Editing a minibinder against a Crp/Fnr family regulator

The target was a Crp/Fnr family transcriptional regulator from Bacillota.

Target sequence: MKKLDDYQKYLPILSKAKLFEGIPLEHYPQIFNFLQASILSFEKDELIQHLGEPLLYSGIVLDGTVEGSFINENYSKINMNHFERGRSFAEALACVQTPYSPIQLKALTNCTIMLINLKGIISGSSCPCSYQLNLTTNMLKILASQNVFSNLKLRIANQKSLRDRILIYLHSLAPDSEGYLHVPFTQTALAEFLGVNRSALSRELGRMQDENLIEVSDKKMKLLL

Starting binder sequence: SFTLEDVRDFREFLQIFAEFPRTRDYEDFKRKFDEKISEVKNEDLRKILQGLFDFFSFFFRNR

This is the structural model for those sequences.
Amino acid sequence: MKKLDDYQKYLPILSKAKLFEGIPLEHYPQIFNFLQASILSFEKDELIQHLGEPLLYSGIVLDGTVEGSFINENYSKINMNHFERGRSFAEALACVQTPYSPIQLKALTNCTIMLINLKGIISGSSCPCSYQLNLTTNMLKILASQNVFSNLKLRIANQKSLRDRILIYLHSLAPDSEGYLHVPFTQTALAEFLGVNRSALSRELGRMQDENLIEVSDKKMKLLL
Amino acid sequence: SFTLEDVRDFREFLQIFAEFPRTRDYEDFKRKFDEKISEVKNEDLRKILQGLFDFFSFFFRNR
Repeated sequence: MKKLDDYQKYLPILSKAKLFEGIPLEHYPQIFNFLQASILSFEKDELIQHLGEPLLYSGIVLDGTVEGSFINENYSKINMNHFERGRSFAEALACVQTPYSPIQLKALTNCTIMLINLKGIISGSSCPCSYQLNLTTNMLKILASQNVFSNLKLRIANQKSLRDRILIYLHSLAPDSEGYLHVPFTQTALAEFLGVNRSALSRELGRMQDENLIEVSDKKMKLLL
Repeated sequence: SFTLEDVRDFREFLQIFAEFPRTRDYEDFKRKFDEKISEVKNEDLRKILQGLFDFFSFFFRNR
């Protein structure tokens, strides 16, 4: 970290970040030095990570919103995620120091990002110190919490049509004893998860109901064969 | 929860995951993964590793 004093105003966000869970604030200077942490600002629309360039750093959003995206087989841009204050990104790709990034990261607003090098976590000594073990365990917990969503989101993001995205999502849910799927999202949140606006989702669900593909009733749905 | 053994297992897999984006050899990647994944005792770790295998396959398999 080039300026140790720069992180102090972000301590409320950093102390709640999952990567630093269980690490006392007094150890943060050592932790940030170990992670080669730096805090950088990006203007709206500035690229944080370019497609095809090395992806060496994971990030923690301190302020603003970051968009992650990739180019699918049909050369269409697919938005994977929006990363907001307190969220981290690119952990899996940064862990392996990916030589040609398959994703782009762009500042959707003016952003302040803590960039960190996860290489030290994976290449640490055979006897990890107490904070190094905490960091690795916390990273595994982050990967565990994102694993199911990441795979499902990628399968959905690779679909061309909204209908196919909806069907993949609905098939990922376990039906109850009467065959109903309990959707844990509001329609607004579901639209965000599927990568579309709420009005487009509402129209497509209406069409699917009209075609007898689904039954929709108050936050639950049933797939009709 | 994760033990020190789990952390060591995870690090071994990171070498496999680091190789694949560079070689783009999917059959070698899958063989190395399949050989080691059966030795992992912690079910939660196996799920993480499988998810990472699927993630790297999605982005780096040339199909």

All structures and binding effects described here came from computational prediction, not from laboratory measurement.

Round 1 tried I48W+G51R in the binder's third helix. Ile48 lay against target Leu140, Leu143 and Ala144, while Gly51 grazed Asn147 and Asn151. The pair was predicted to weaken binding greatly. Trp48 hydrogen-bonded to the backbone of target Leu143 but left Leu140, and Arg51 only skimmed Asn151. Distant contacts shifted too, suggesting that the added bulk displaced the helix.

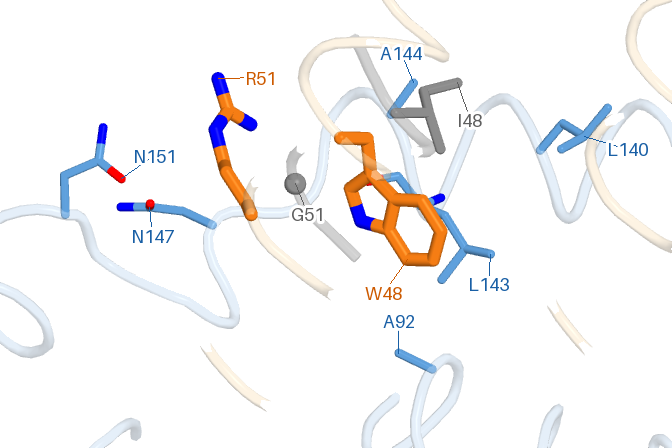
I48W+G51R near target Leu140, Leu143, Ala144 and Asn151, with old side chains gray, new ones orange and target residues blue. Each close-up shows one of several predicted models, with close polar atoms joined by dashes; the discussion ignores those that don't recur across predictions.

Round 2 made F10L+R11W in the first helix. Phe10 covered target Met139, Leu140 and Leu143, and Arg11 hydrogen-bonded to the Ile121 backbone. This variant was inferior by the score. Leu10 reached only Leu140, and Trp11 rested on Ile122 without the hydrogen bond. Either loss could have been responsible.

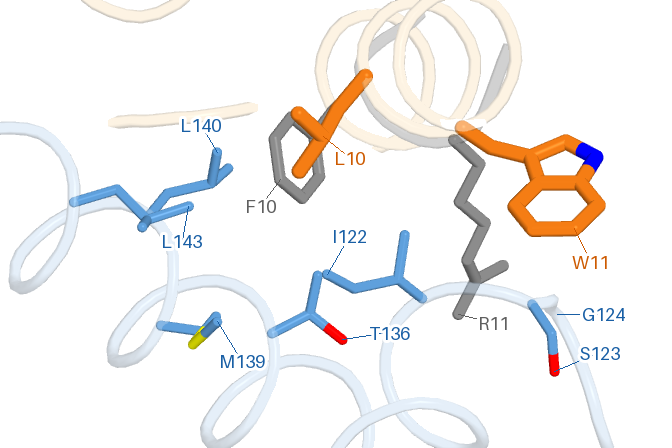
F10L+R11W beside target Ile122, Met139, Leu140 and Leu143.

Round 3 combined F2L+F10L, replacing the ring in the N-terminal loop that touched target Leu140, along with Phe10 on its hydrophobic patch. The edits were expected to reduce affinity. Although Leu2 added target Thr137, Leu10 again missed Met139 and Leu143, and the binder's Arg11 lost its hydrogen bond. Leucine was probably too small for position 10, though it was never tested alone.

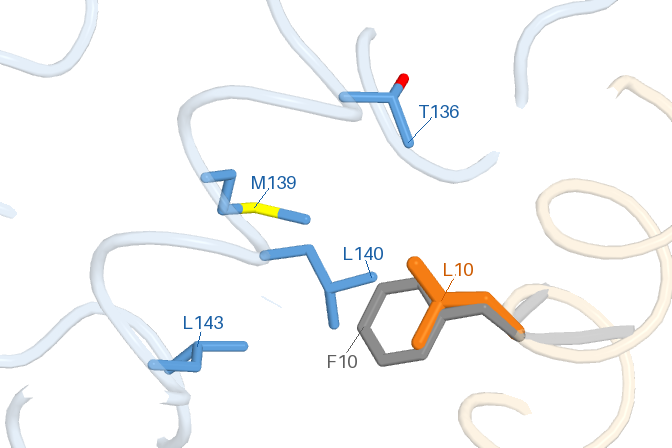
F10L facing target Met139, Leu140 and Leu143.

In round 4, P21D+F58L changed first-helix Pro21, which met target Pro99, and third-helix Phe58, which met Phe70, Leu154 and Asn158. Predicted binding weakened sharply. Asp21 hydrogen-bonded to target Thr98 but left Pro99, and Leu58 kept only Leu154. The new polar bond apparently could not repay the lost nonpolar packing.

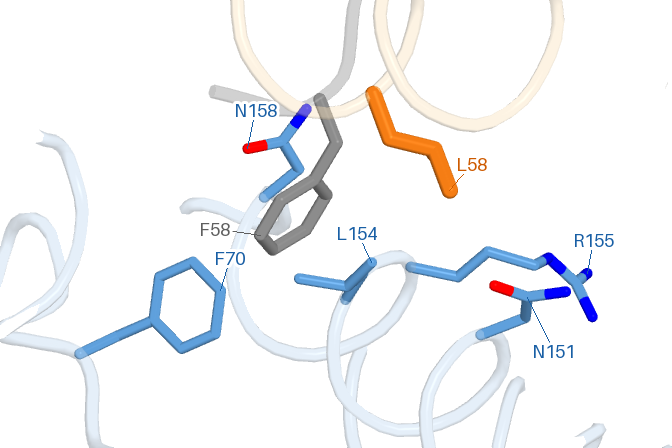
F58L near target Phe70, Leu154 and Asn158.

Round 5 tested R22N+F59M. Arg22, in the first helix, leaned on target Pro99, while Phe59, in the third, nestled among Phe70, Met80, Pro102, Ile103 and Leu154. The result was far inferior by the score. Asn22 made no lasting contact, and Met59 kept its neighbors except Leu154. Shorter reach at 22 or the missing ring at 59 may have mattered.

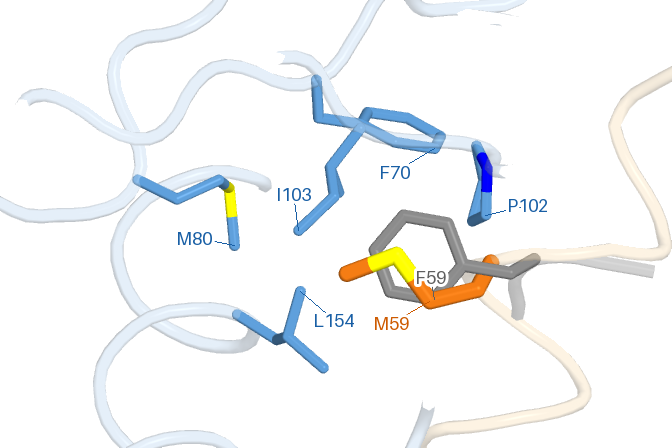
F59M among target Phe70, Met80, Pro102, Ile103 and Leu154.

Round 6 paired R22Y+F56Y, altering the arginine on target Pro99 and a third-helix ring on Val96. Predicted affinity was essentially unchanged, so the starting sequence remained the working design. Tyr22 preserved the Pro99 contact. Tyr56 kept Val96, touched Ala92 and hydrogen-bonded to its backbone. The edits may have been individually neutral or may have offset each other.

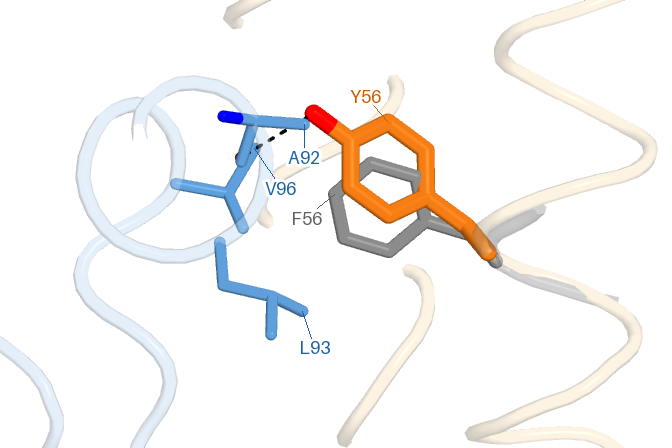
F56Y beside target Ala92, Leu93 and Val96.

Round 7 introduced F17M+F55I. Phe17, in the first helix, brushed target Val96, and Phe55, in the third, lay against Ala92, Leu93 and Leu154. A large reduction in affinity was expected. The model could not place this binder reliably, leaving no contacts to interpret. Removing these rings might have disturbed the interface or the binder's own core.

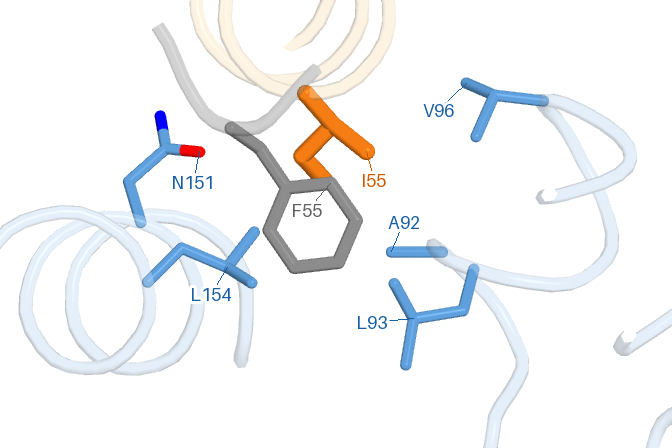
F55I near target Ala92, Leu93 and Leu154.

Round 8 applied L52Y+F58P to the third helix, where Leu52 lightly touched target Ala92 and Leu143, and Phe58 met Phe70, Leu154 and Asn158. These edits were predicted to weaken binding severely, and no dependable bound arrangement emerged. Proline lacks the backbone hydrogen that a helix needs, making it a plausible cause, although tyrosine might also have crowded position 52.

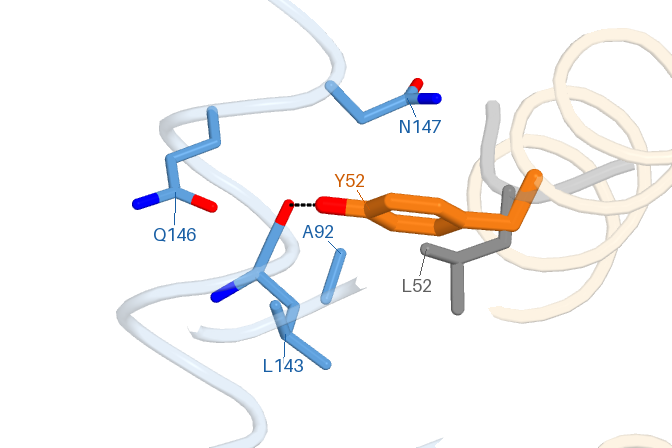
L52Y near target Ala92 and Leu143.

Round 9 tried K47E+F56Y in the same helix. Lys47 made a backbone hydrogen bond with target Asn147, and Phe56 touched Val96. The pair was expected to enhance affinity and entered the working design. Tyr56 again packed against target Ala92 and bonded to its backbone, a natural role for a ring bearing a hydroxyl, while Glu47 had no persistent partner. Because F56Y had also appeared in the neutral round 6, neither edit could take sole credit.

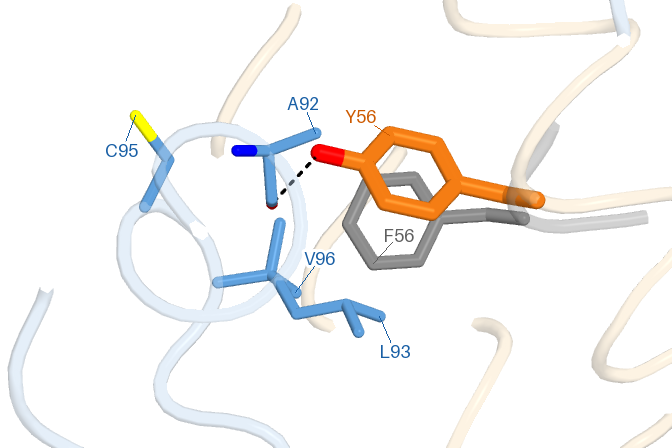
F56Y alongside target Ala92, Cys95 and Val96.

Round 10 made R22W+L52E. In the working design, Arg22 now hydrogen-bonded to the backbones of target Val96 and Gln97 as well as touching Pro99, and Leu52 rested on Leu143. The variant was much inferior by the score, and its position on the target was uncertain. Tryptophan probably could not reproduce those bonds, and glutamate would have put a charge in nonpolar surroundings.

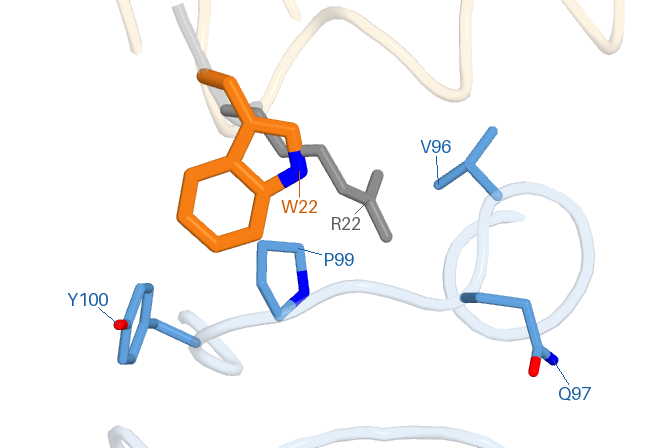
R22W, overlaid on the earlier design's pose, near target Val96, Gln97 and Pro99.

In round 11, A18S+P21V changed first-helix residues that touched target Val96 and Pro99, respectively. The edits were predicted to strengthen binding, and both were carried forward. Ser18 kept Val96, while Val21 spanned target Thr98 and Pro99. Broader packing or a more regular helix without proline could explain the gain, but the serine's share was unknown.

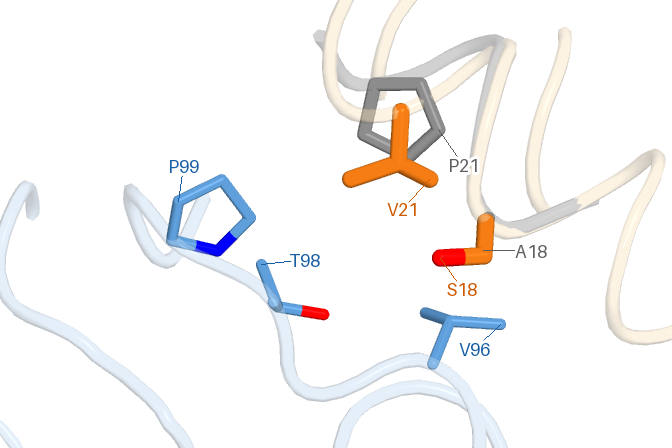
A18S+P21V against target Val96, Thr98 and Pro99.

Round 12 tested V7Q+D54Y. First-helix Val7 sat against target Thr136, and third-helix Asp54 only skirted Asn151. Expected affinity fell steeply, and the model found no trustworthy placement. Both replacements were larger, so crowding was possible, but there were no contacts to confirm it.

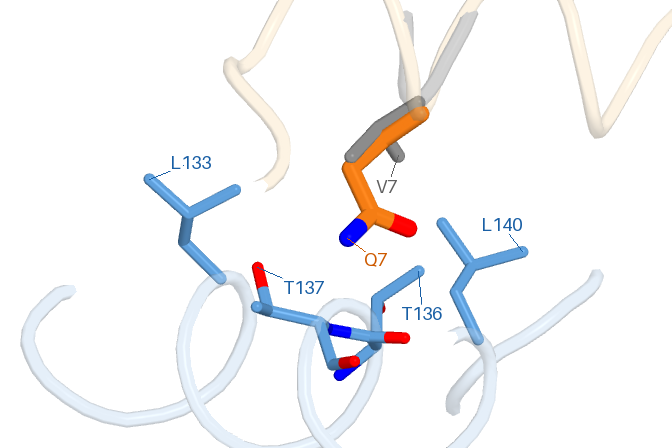
V7Q, superimposed on the earlier design's pose, near target Leu133, Thr136 and Leu140.

Round 13 combined L4E+S38K. Leu4, in the first helix, touched target Leu133, whereas Ser38, in the second, had no regular partner on the target. Binding was predicted to become much weaker. Neither new side chain engaged the target. The binder's Val7 picked up Leu133, but Phe55 lost Ala92 and Leu93. Replacing a hydrophobic contact with a charge may have shifted the whole binder.

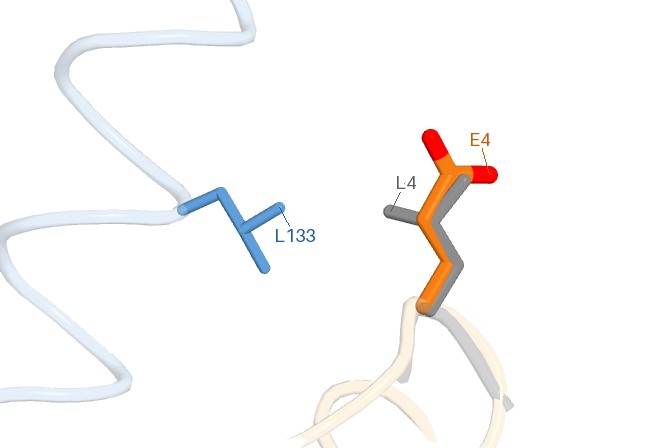
L4E beside target Leu133.

Round 14 made R8E+D9L at first-helix positions that did not consistently reach the target. The variant was about level by the score and was not kept. The new residues also stayed clear of the target, which probably explained the tolerance.

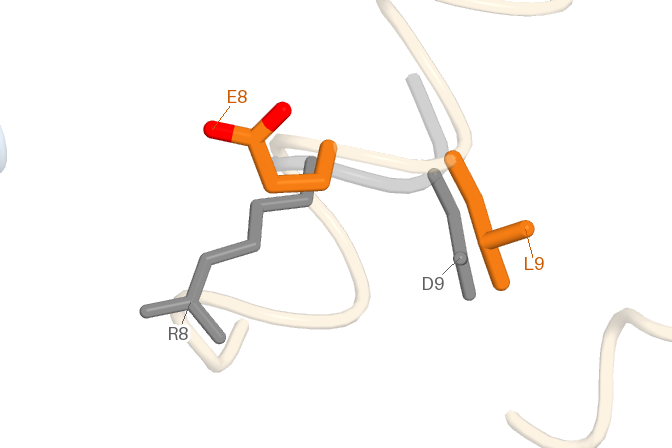
R8E+D9L, with no target residue near enough to be drawn.

Round 15 tried T3L+F59I. Thr3, in the N-terminal loop, grazed target Leu133, and Phe59 contacted Phe70, Met80, Pro102 and Ile103. The pair was expected to reduce affinity. Leu3 remained peripheral, Ile59 lost target Met80 and Ile103, and the binder's Phe58 slipped off Phe70. As with methionine earlier, an aliphatic side chain seemed to fill this site less well than the ring.

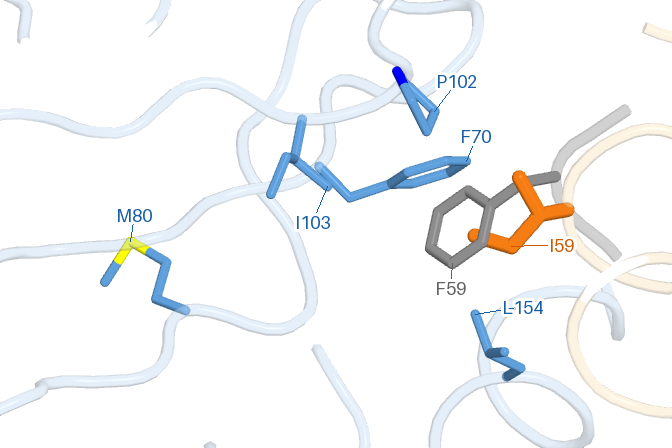
F59I among target Phe70, Met80, Pro102 and Ile103.

The best design overall came from round 11 and carried A18S+P21V+K47E+F56Y. It was far superior to the start by the score, and its interface was modelled with confidence.

Final binder sequence: SFTLEDVRDFREFLQIFSEFVRTRDYEDFKRKFDEKISEVKNEDLREILQGLFDFYSFFFRNR

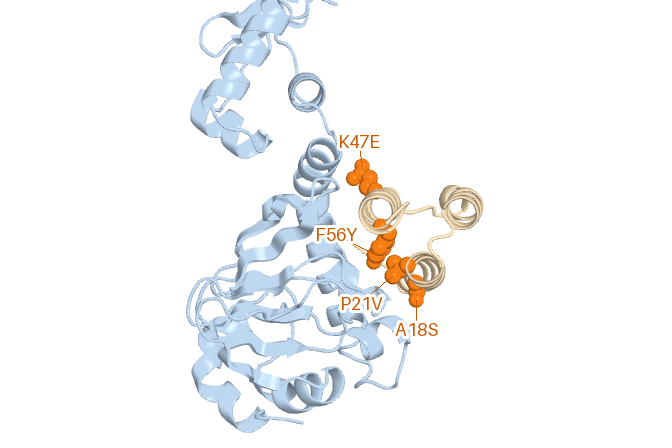
The final complex, with the target pale blue, the binder pale orange and the changed side chains as orange spheres.

The predictions favored a largely hydrophobic face built from the binder's first and third helices, though paired edits left each position's role an inference. Aromatic rings suited binder position 10 over target Met139, Leu140 and Leu143, position 55 over Ala92 and Leu93, and positions 58 and 59 around Phe70. Phe2 and Phe60 flanked this face, and aliphatic side chains suited positions 4, 7, 48 and 52.

The favored polar contacts went to the target's backbone, from Arg11 to Ile121 and Ile122, from Arg22 to Val96 and Gln97, and from Tyr56 to Ala92. Tyr56 was favored together with Glu47, and Val21, against target Thr98 and Pro99, together with Ser18. Binder positions 8 and 9 tolerated change. The predictions argued against shrinking the central rings, adding bulk at 48 and 51, putting proline within the third helix, or placing acidic side chains at the nonpolar contacts made by positions 4, 21 and 52.